# Editing an antibody Fv against a glutaredoxin family protein

The target is a glutaredoxin family protein from *Vagococcus lutrae*.

Target sequence: MKIKLYTTDSICPKCKLTKRKLNDMQLNYLEIIATDEDKKLLKEKGFLEFPVIVLNDNWEESWSGYRVDKLNELKE

Starting Fv, numbered sequentially along each chain: VH: EVKLVESGGDLVKPGGSLKLSCAASGFELSNYYMSWVRQTPDKRLEWVATIKRSSGKTYYPDSVKGRFTISRDNAKNTLYLQMSSLKSEDTAMYYCARHRVTARGTIYYWGQGTTVTVSS VL: DIELTQSPSSLTVTAGEKVTMSCKSSQSLYNSDKKKNLLTWYQQKPGQPPKLLIYWASSRASGVPDRFTGSGSGRDFTLTISSVQAEDLAVYYCQNSLTNSLTFGAGTKLELK

Here is the predicted structure of the unmutated complex.
């Protein structure tokens, strides 16, 4: 399973919480510090806050913010 | 774009065997729980097999256990259902199904189905 | 296995009316670790495969209009369509998503006058 985590180079408490949760669950992820082009794409997809999580390159199973309910589903 | 295309449905006699295929495109099968779900002529939906994404562990209801085998070929990105000792009650439309990752007991993508008819 | 009883078996309504249909489970579908009721609703239009509407009892899938509302907890669940439209003509199925043994209700058929 592929986990992409879009973050920002600004202070982002929800990004830190999400990374800590993923690390506690021993799940590998790719952190992408969003470029201006990434921010435009994320806004077009309807995401208005960081972090944005995308599973398996599937935007239909993506979310923004700190979602413990969704993070807990990632462990098999 | 995600697509699931089932094939291999046919008319078979009781006691016969049949192998269904589901060609997946737009995603890698090994990243998802995959299932076969059938719809009988009375329109009831019945789950018949699941394969987990990581472990490849398989699950079946008692009605098909020992007769049906779900498998996948990751190189071909294809899901299979091997059916044997077919009975008239196995007559149905068979759907290939991709589960959600979050809410994993929930199916998000369904194929168009392939029809299996078991009749003398 | 968990049994799901849907009622009514069919409904006939006028476009624009509110529709409510029931799914009752033989066991609680609440998962305390996830803090969710693990019930799923599907819509199946004539000649099409089922389509996901609602997961976790009340979460709308992507692209599902907000006139569709899932509610309930434990054993008792409701799907509500606030203002029925012509494209909502379908059979609606509930599914137990709590256990590895997935089970479906028999469906509620929605028709327009």
């Amino acid at each position: 399973m592929k986990i992409k985590l879009y973050t920002t180079d600004s202070i982002c408490p929800k990004c830190k919480l999400t990374k800590r949760k993923l690390n506690d669950m021993q799940l590998n992820y790719l952190e992408i510090i969003a470029t201006d082009e990434d921010k435009k794409l994320l806004k077009e997809k309807g995401f208005l806050e960081f972090p944005v999580i995308v599973l398996n390159d599937n935007w239909e199973e993506s979310w923004s913010g700190y979602r413990v309910d969704k993070l807990n589903e990632l462990k098999e | 774009e995600v697509k699931l295309v089932e094939s291999g449905g046919d008319l078979v006699k009781p006691g016969g065997s049949l192998k269904l295929s589901c060609a997946a495109s737009g995603f890698e099968l090994s990243n998802y729980y995959m299932s076969w779900v059938r719809q009988t002529p009375d329109k009831r939906l019945e789950w018949v097999a699941t394969i987990k994404r990581s472990s490849g562990k398989t699950y079946y209801p008692d009605s098909v256990k020992g007769r049906f085998t779900i498998s996948r070929d990751n190189a071909k990105n294809t899901l299979y259902l091997q059916m044997s000792s077919l009975k008239s009650e196995d007559t149905a439309m068979y759907y290939c199904a991709r589960h959600r990752v979050t809410a994993r007991g929930t199916i998000y993508y369904w194929g168009q189905g392939t029809t299996v008819t078991v009749s003398s | 296995d968990i049994e799901l009883t849907q009622s009514p078996s069919s409904l006939t309504v006028t476009a624009g009316e509110k529709v409510t249909m029931s799914c009752k489970s033989s066991q609680s579908l609440y998962n305390s670790d996830k803090k969710k009721n693990l019930l799923t609703w599907y819509q199946q239009k004539p000649g099409q495969p089922p389509k996901l509407l609602i997961y976790w009892a009340s979460s709308r899938a992507s692209g599902v209009p907000d006139r569709f509302t899932g509610s309930g907890s434990g054993r008792d669940f409701t799907l509500t369509i606030s203002s029925v439209q012509a494209e909502d003509l379908a059979v609606y199925y509930c599914q137990n998503s709590l256990t590895n043994s997935l089970t479906f209700g028999a469906g509620t058929k929605l028709e327009l006058k």

All structures and effects on binding described here come from computation, not experiment.

## Heavy-chain loops at the target's termini

Following VH S55W, the binder is predicted to bind about as strongly as before. This CDR-H2 serine only brushes E76, the target's last residue, and tryptophan finds no lasting contact, so its bulk appears to go unused. Although VH R53 gains a salt bridge to target E76, the starting design remains the baseline.

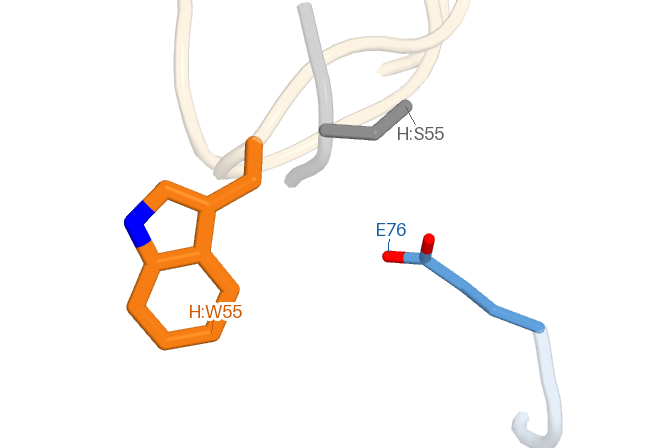
VH S55W near target E76, with the old side chain gray, the new one orange and target residues blue. Here and below, any dashes link polar atoms that lie close in one sampled model; the text goes by what most predictions agree on, which may be fewer bonds.

VH N31W/R100M is predicted to be favorable for binding. In CDR-H1, N31 hydrogen-bonds to target M1 and N56, whereas tryptophan lies against both and also reaches K2. In CDR-H3, methionine gives up arginine's salt bridge to target E61 but still touches that residue, and no longer places a positive charge beside target K70. Broader packing, less repulsion or both may explain the gain. The pair enters the baseline.

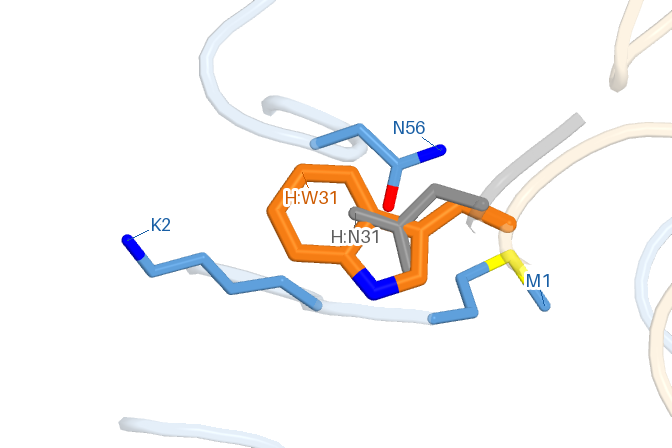
VH N31W with target M1, K2 and N56.

The VH W31Y/VL Y55W variant's modelled grip is about as tight as the baseline's. Tyrosine at VH 31 covers the same target M1, K2 and N56, suggesting that either aromatic ring can serve. At VL framework position 55, both residues merely graze target K70. Neither edit is kept.

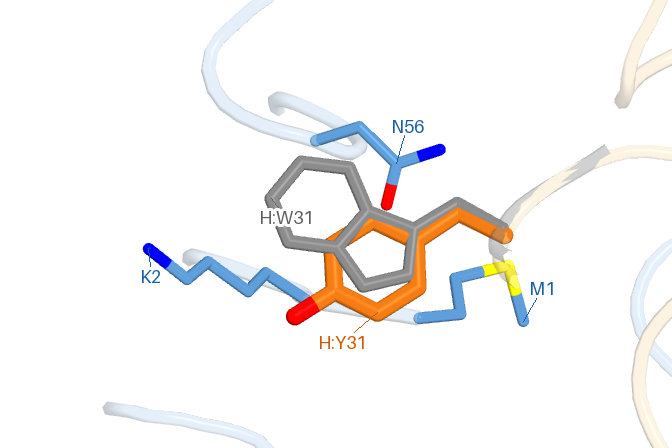
VH W31Y with target M1, K2 and N56.

Following VH V101I, the binder is predicted to bind more strongly. This CDR-H3 residue keeps its backbone hydrogen bond to target E61 and its contact with L55, and now reaches M1 as well. One extra carbon probably fills this hydrophobic spot better, even though VH Y108 loses a hydrogen bond to target E60. I101 joins the baseline.

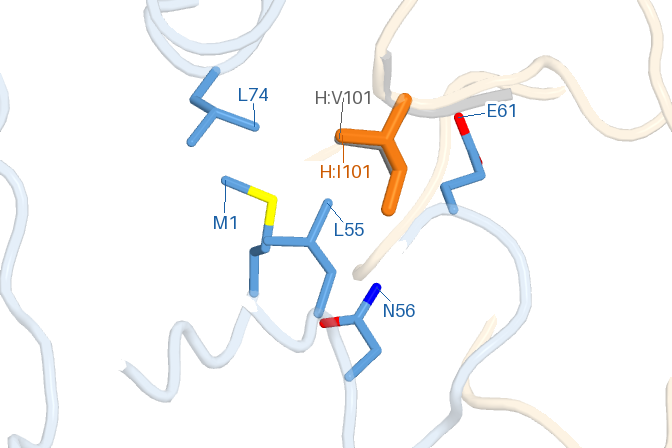
VH V101I among target M1, L55, N56, E61 and L74.

## The target's C-terminal stretch

VH R53K/VL W56Y is predicted to be strongly unfavorable for binding. R53, in CDR-H2, rests against target M1 and hydrogen-bonds to the backbone of E73 and L74. Lysine keeps the charge but makes only glancing contact, perhaps because it lacks arginine's reach and branched set of donors. In CDR-L2, tyrosine trades tryptophan's contacts with target D69 and K70 for packing and a hydrogen bond at E73. Either edit could be responsible, and both are dropped.

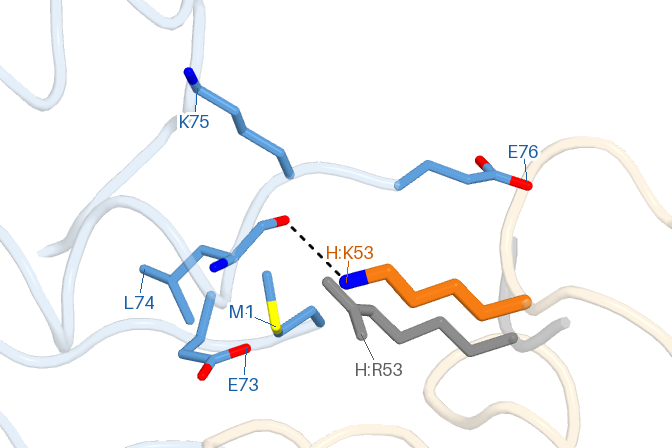
VH R53K with target M1 and E73 through E76.

The VH S54K/R104Y variant's modelled grip is looser than the baseline's. Lysine at 54 keeps the backbone hydrogen bond to target E76 but loses the one from serine's hydroxyl. R104, in CDR-H3, forms a salt bridge with target E73 and hydrogen-bonds to the backbone of E73 and K75, while tyrosine hardly meets E73. Lost polar contacts at either position could explain the decline, and the baseline stands.

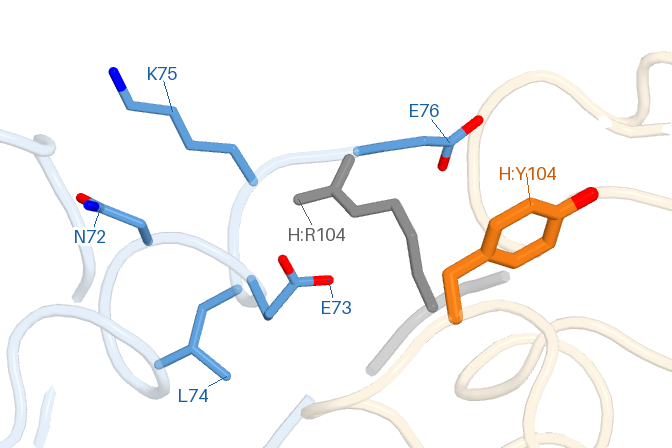
VH R104Y with target N72 through E76.

Following VH R53P, the binder is predicted to bind far more weakly, and the edit is discarded. The complex cannot be modelled reliably, so the new contacts are unknown. Proline cannot supply arginine's hydrogen bonds to target E73 and L74, and it may also distort the loop.

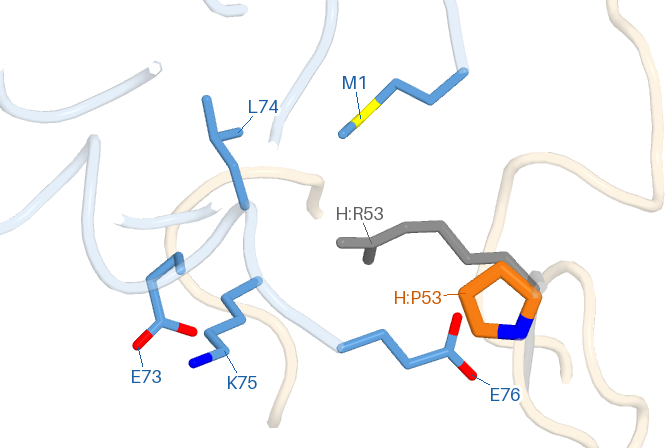
VH R53P overlaid on the baseline's pose, with target M1 and E73 through E76.

## Around target D69 and E61

VL K36E is predicted to be unfavorable for binding. In the baseline this CDR-L1 lysine lies near target R67, a like charge, so reversing it might seem helpful. Yet glutamate makes no lasting contact. Target D69 is also nearby and paired with K36 in the starting design, so an acid may simply meet a different repulsion. K36 stays.

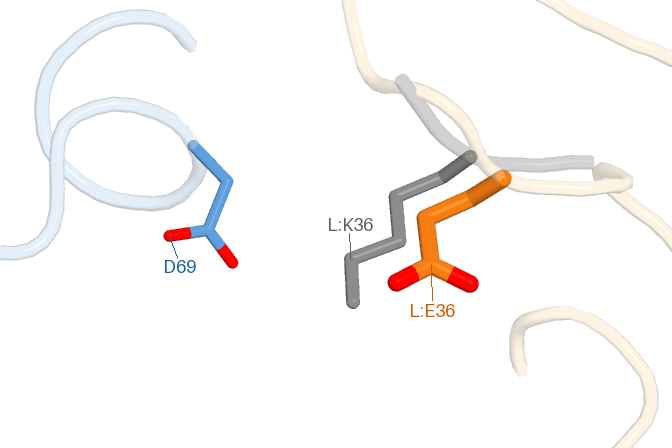
VL K36E near target D69.

The VH T102I variant's modelled grip is looser than the baseline's. Isoleucine preserves this CDR-H3 position's backbone hydrogen bond to target E61 and its packing against W63 and K70, but has no hydroxyl to bond with E61. That polar link appears to matter, though VH R104 also loses some contact with target E73. Threonine stays.

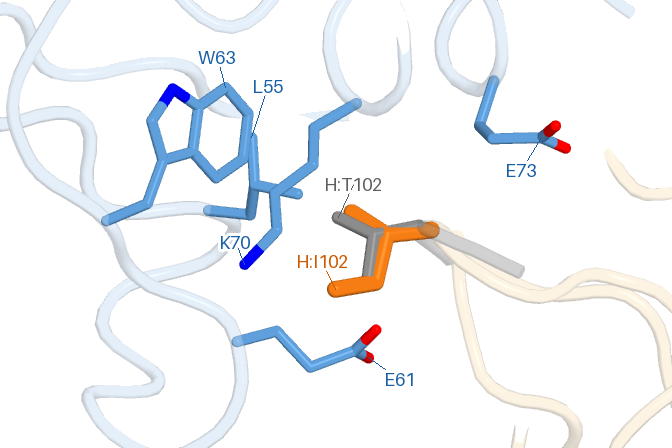
VH T102I among target L55, E61, W63, K70 and E73.

## CDR-H1 and CDR-L2

Following VH S30K, the binder is predicted to bind more strongly, and the edit enters the baseline. Neither residue at this CDR-H1 position touches the target consistently, so contacts do not explain the gain. Long-range attraction to the target's acidic residues is one possibility.

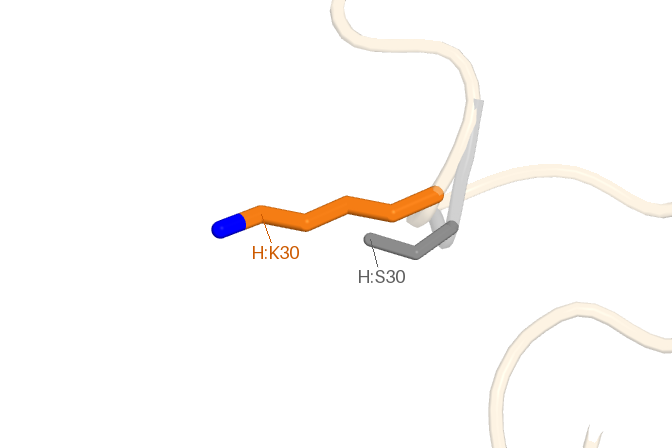
VH S30K, with no target residue close enough to draw.

VH Y32N/VL W56Y is predicted to be strongly unfavorable for binding. In the baseline, VH Y32 lies against target N56 and hydrogen-bonds to N58, while VL W56 touches target D69. The mutant yields no trustworthy model and is set aside. Asparagine may be too short to replace Y32, but VL W56Y has now appeared in two much poorer mutants, so it is also suspect.

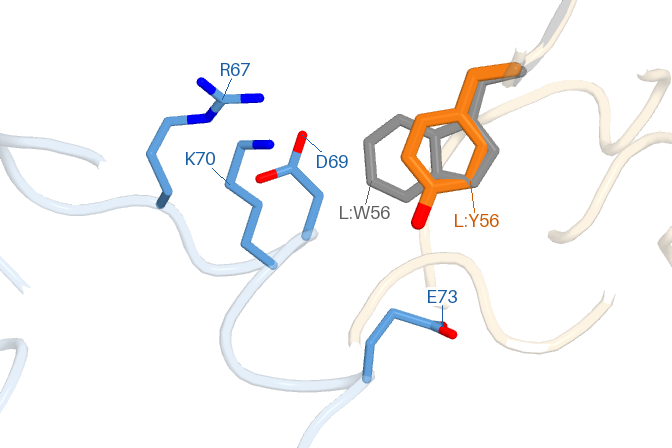
VL W56Y overlaid on the baseline's pose, with target R67, D69, K70 and E73.

The VL W56R/S97A variant's modelled grip is tighter than the baseline's. Arginine turns simple contact with target D69 into a salt bridge, despite sitting near the positive target R67. Position 97, in CDR-L3, has no lasting target contact before or after. The salt bridge is the likelier cause, though neither edit is tested alone. Both are carried forward.

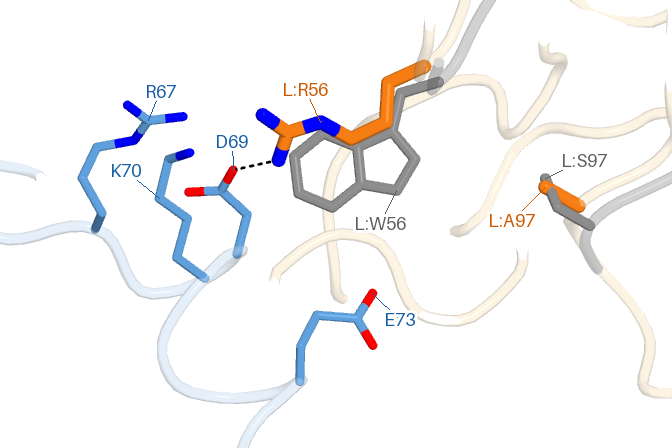
VL W56R/S97A, with target R67, D69, K70 and E73.

## CDR-H3 and the neighboring loops

Following VH T102W, the binder is predicted to bind far more weakly. Tryptophan touches target E61, W63, K70 and E73, but loses threonine's backbone and side-chain hydrogen bonds to E61. Surrounding contacts shift too, with VH M100 leaving target E61. As with isoleucine, the hydroxyl is gone, and the large ring probably displaces the loop as well. T102 stays.

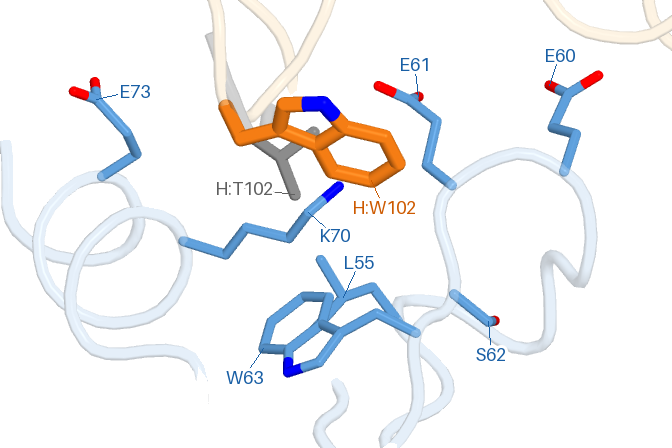
VH T102W among target L55, E60 through W63, K70 and E73.

VH W31N/M100L is predicted to be unfavorable for binding. The restored asparagine hydrogen-bonds to the backbone of target M1 and touches N56, but gives up the ring's packing against M1 and K2. Leucine at 100 touches target E61 just as methionine does. This points toward the lost ring, without ruling out leucine. Neither edit is kept.

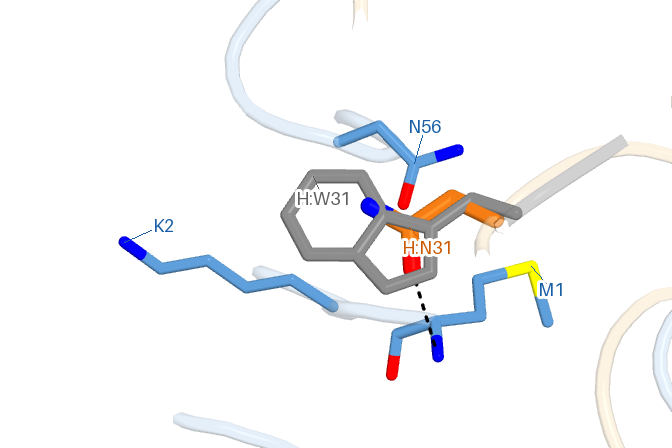
VH W31N with target M1, K2 and N56.

The VH S54N/I101F variant's modelled grip is far looser than the baseline's, and its placement on the target is too uncertain to read contacts from. Asparagine may disturb serine's hydrogen bonds to target E76, or phenylalanine may overfill isoleucine's space beside target M1 and L55. The baseline stands.

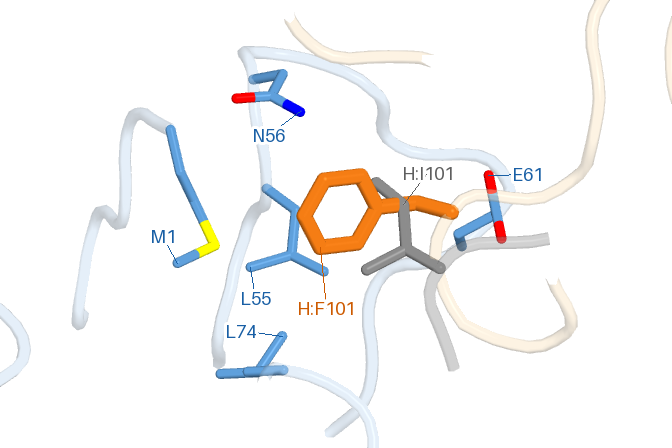
VH I101F overlaid on the baseline's pose, with target M1, L55, N56, E61 and L74.

## What the predictions favor

The best design carries VH S30K/N31W/R100M/V101I and VL W56R/S97A. It is predicted to bind far more strongly than the starting Fv, with a confidently modelled interface.

Final Fv: VH: EVKLVESGGDLVKPGGSLKLSCAASGFELKWYYMSWVRQTPDKRLEWVATIKRSSGKTYYPDSVKGRFTISRDNAKNTLYLQMSSLKSEDTAMYYCARHMITARGTIYYWGQGTTVTVSS VL: DIELTQSPSSLTVTAGEKVTMSCKSSQSLYNSDKKKNLLTWYQQKPGQPPKLLIYRASSRASGVPDRFTGSGSGRDFTLTISSVQAEDLAVYYCQNALTNSLTFGAGTKLELK

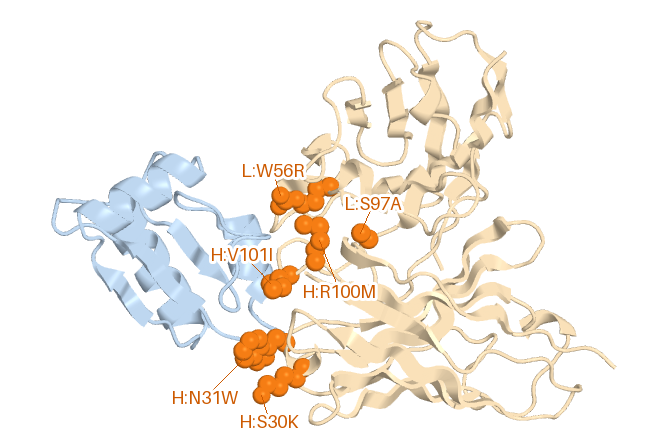
The final complex, with the target pale blue, the binder pale orange and side chains that differ from the start as orange spheres.

Around the target's N-terminus, the predictions favor close packing: an aromatic ring at VH 31 over target M1, K2 and N56, and isoleucine at VH 101 against target M1 and L55. The best design also keeps VH Y32 beside target N56 and N58, and uncharged VH M100 against target E61.

Elsewhere they favor well-placed hydrogen-bond donors and positive charges. The clearest cases, from single edits, are threonine at VH 102 for target E61 and arginine at VH 53 for the backbone of target E73 and L74. Paired edits give more tentative support to VH S54 at target E76, VH R104 at target E73 and VL R56 at target D69. Lysine at VH 30 is favored without any direct contact.

The predictions argue against isoleucine or tryptophan at VH 102, proline at VH 53 and glutamate at VL 36. Tyrosine at VL 56 and phenylalanine at VH 101 call for caution, although each appears only alongside another edit.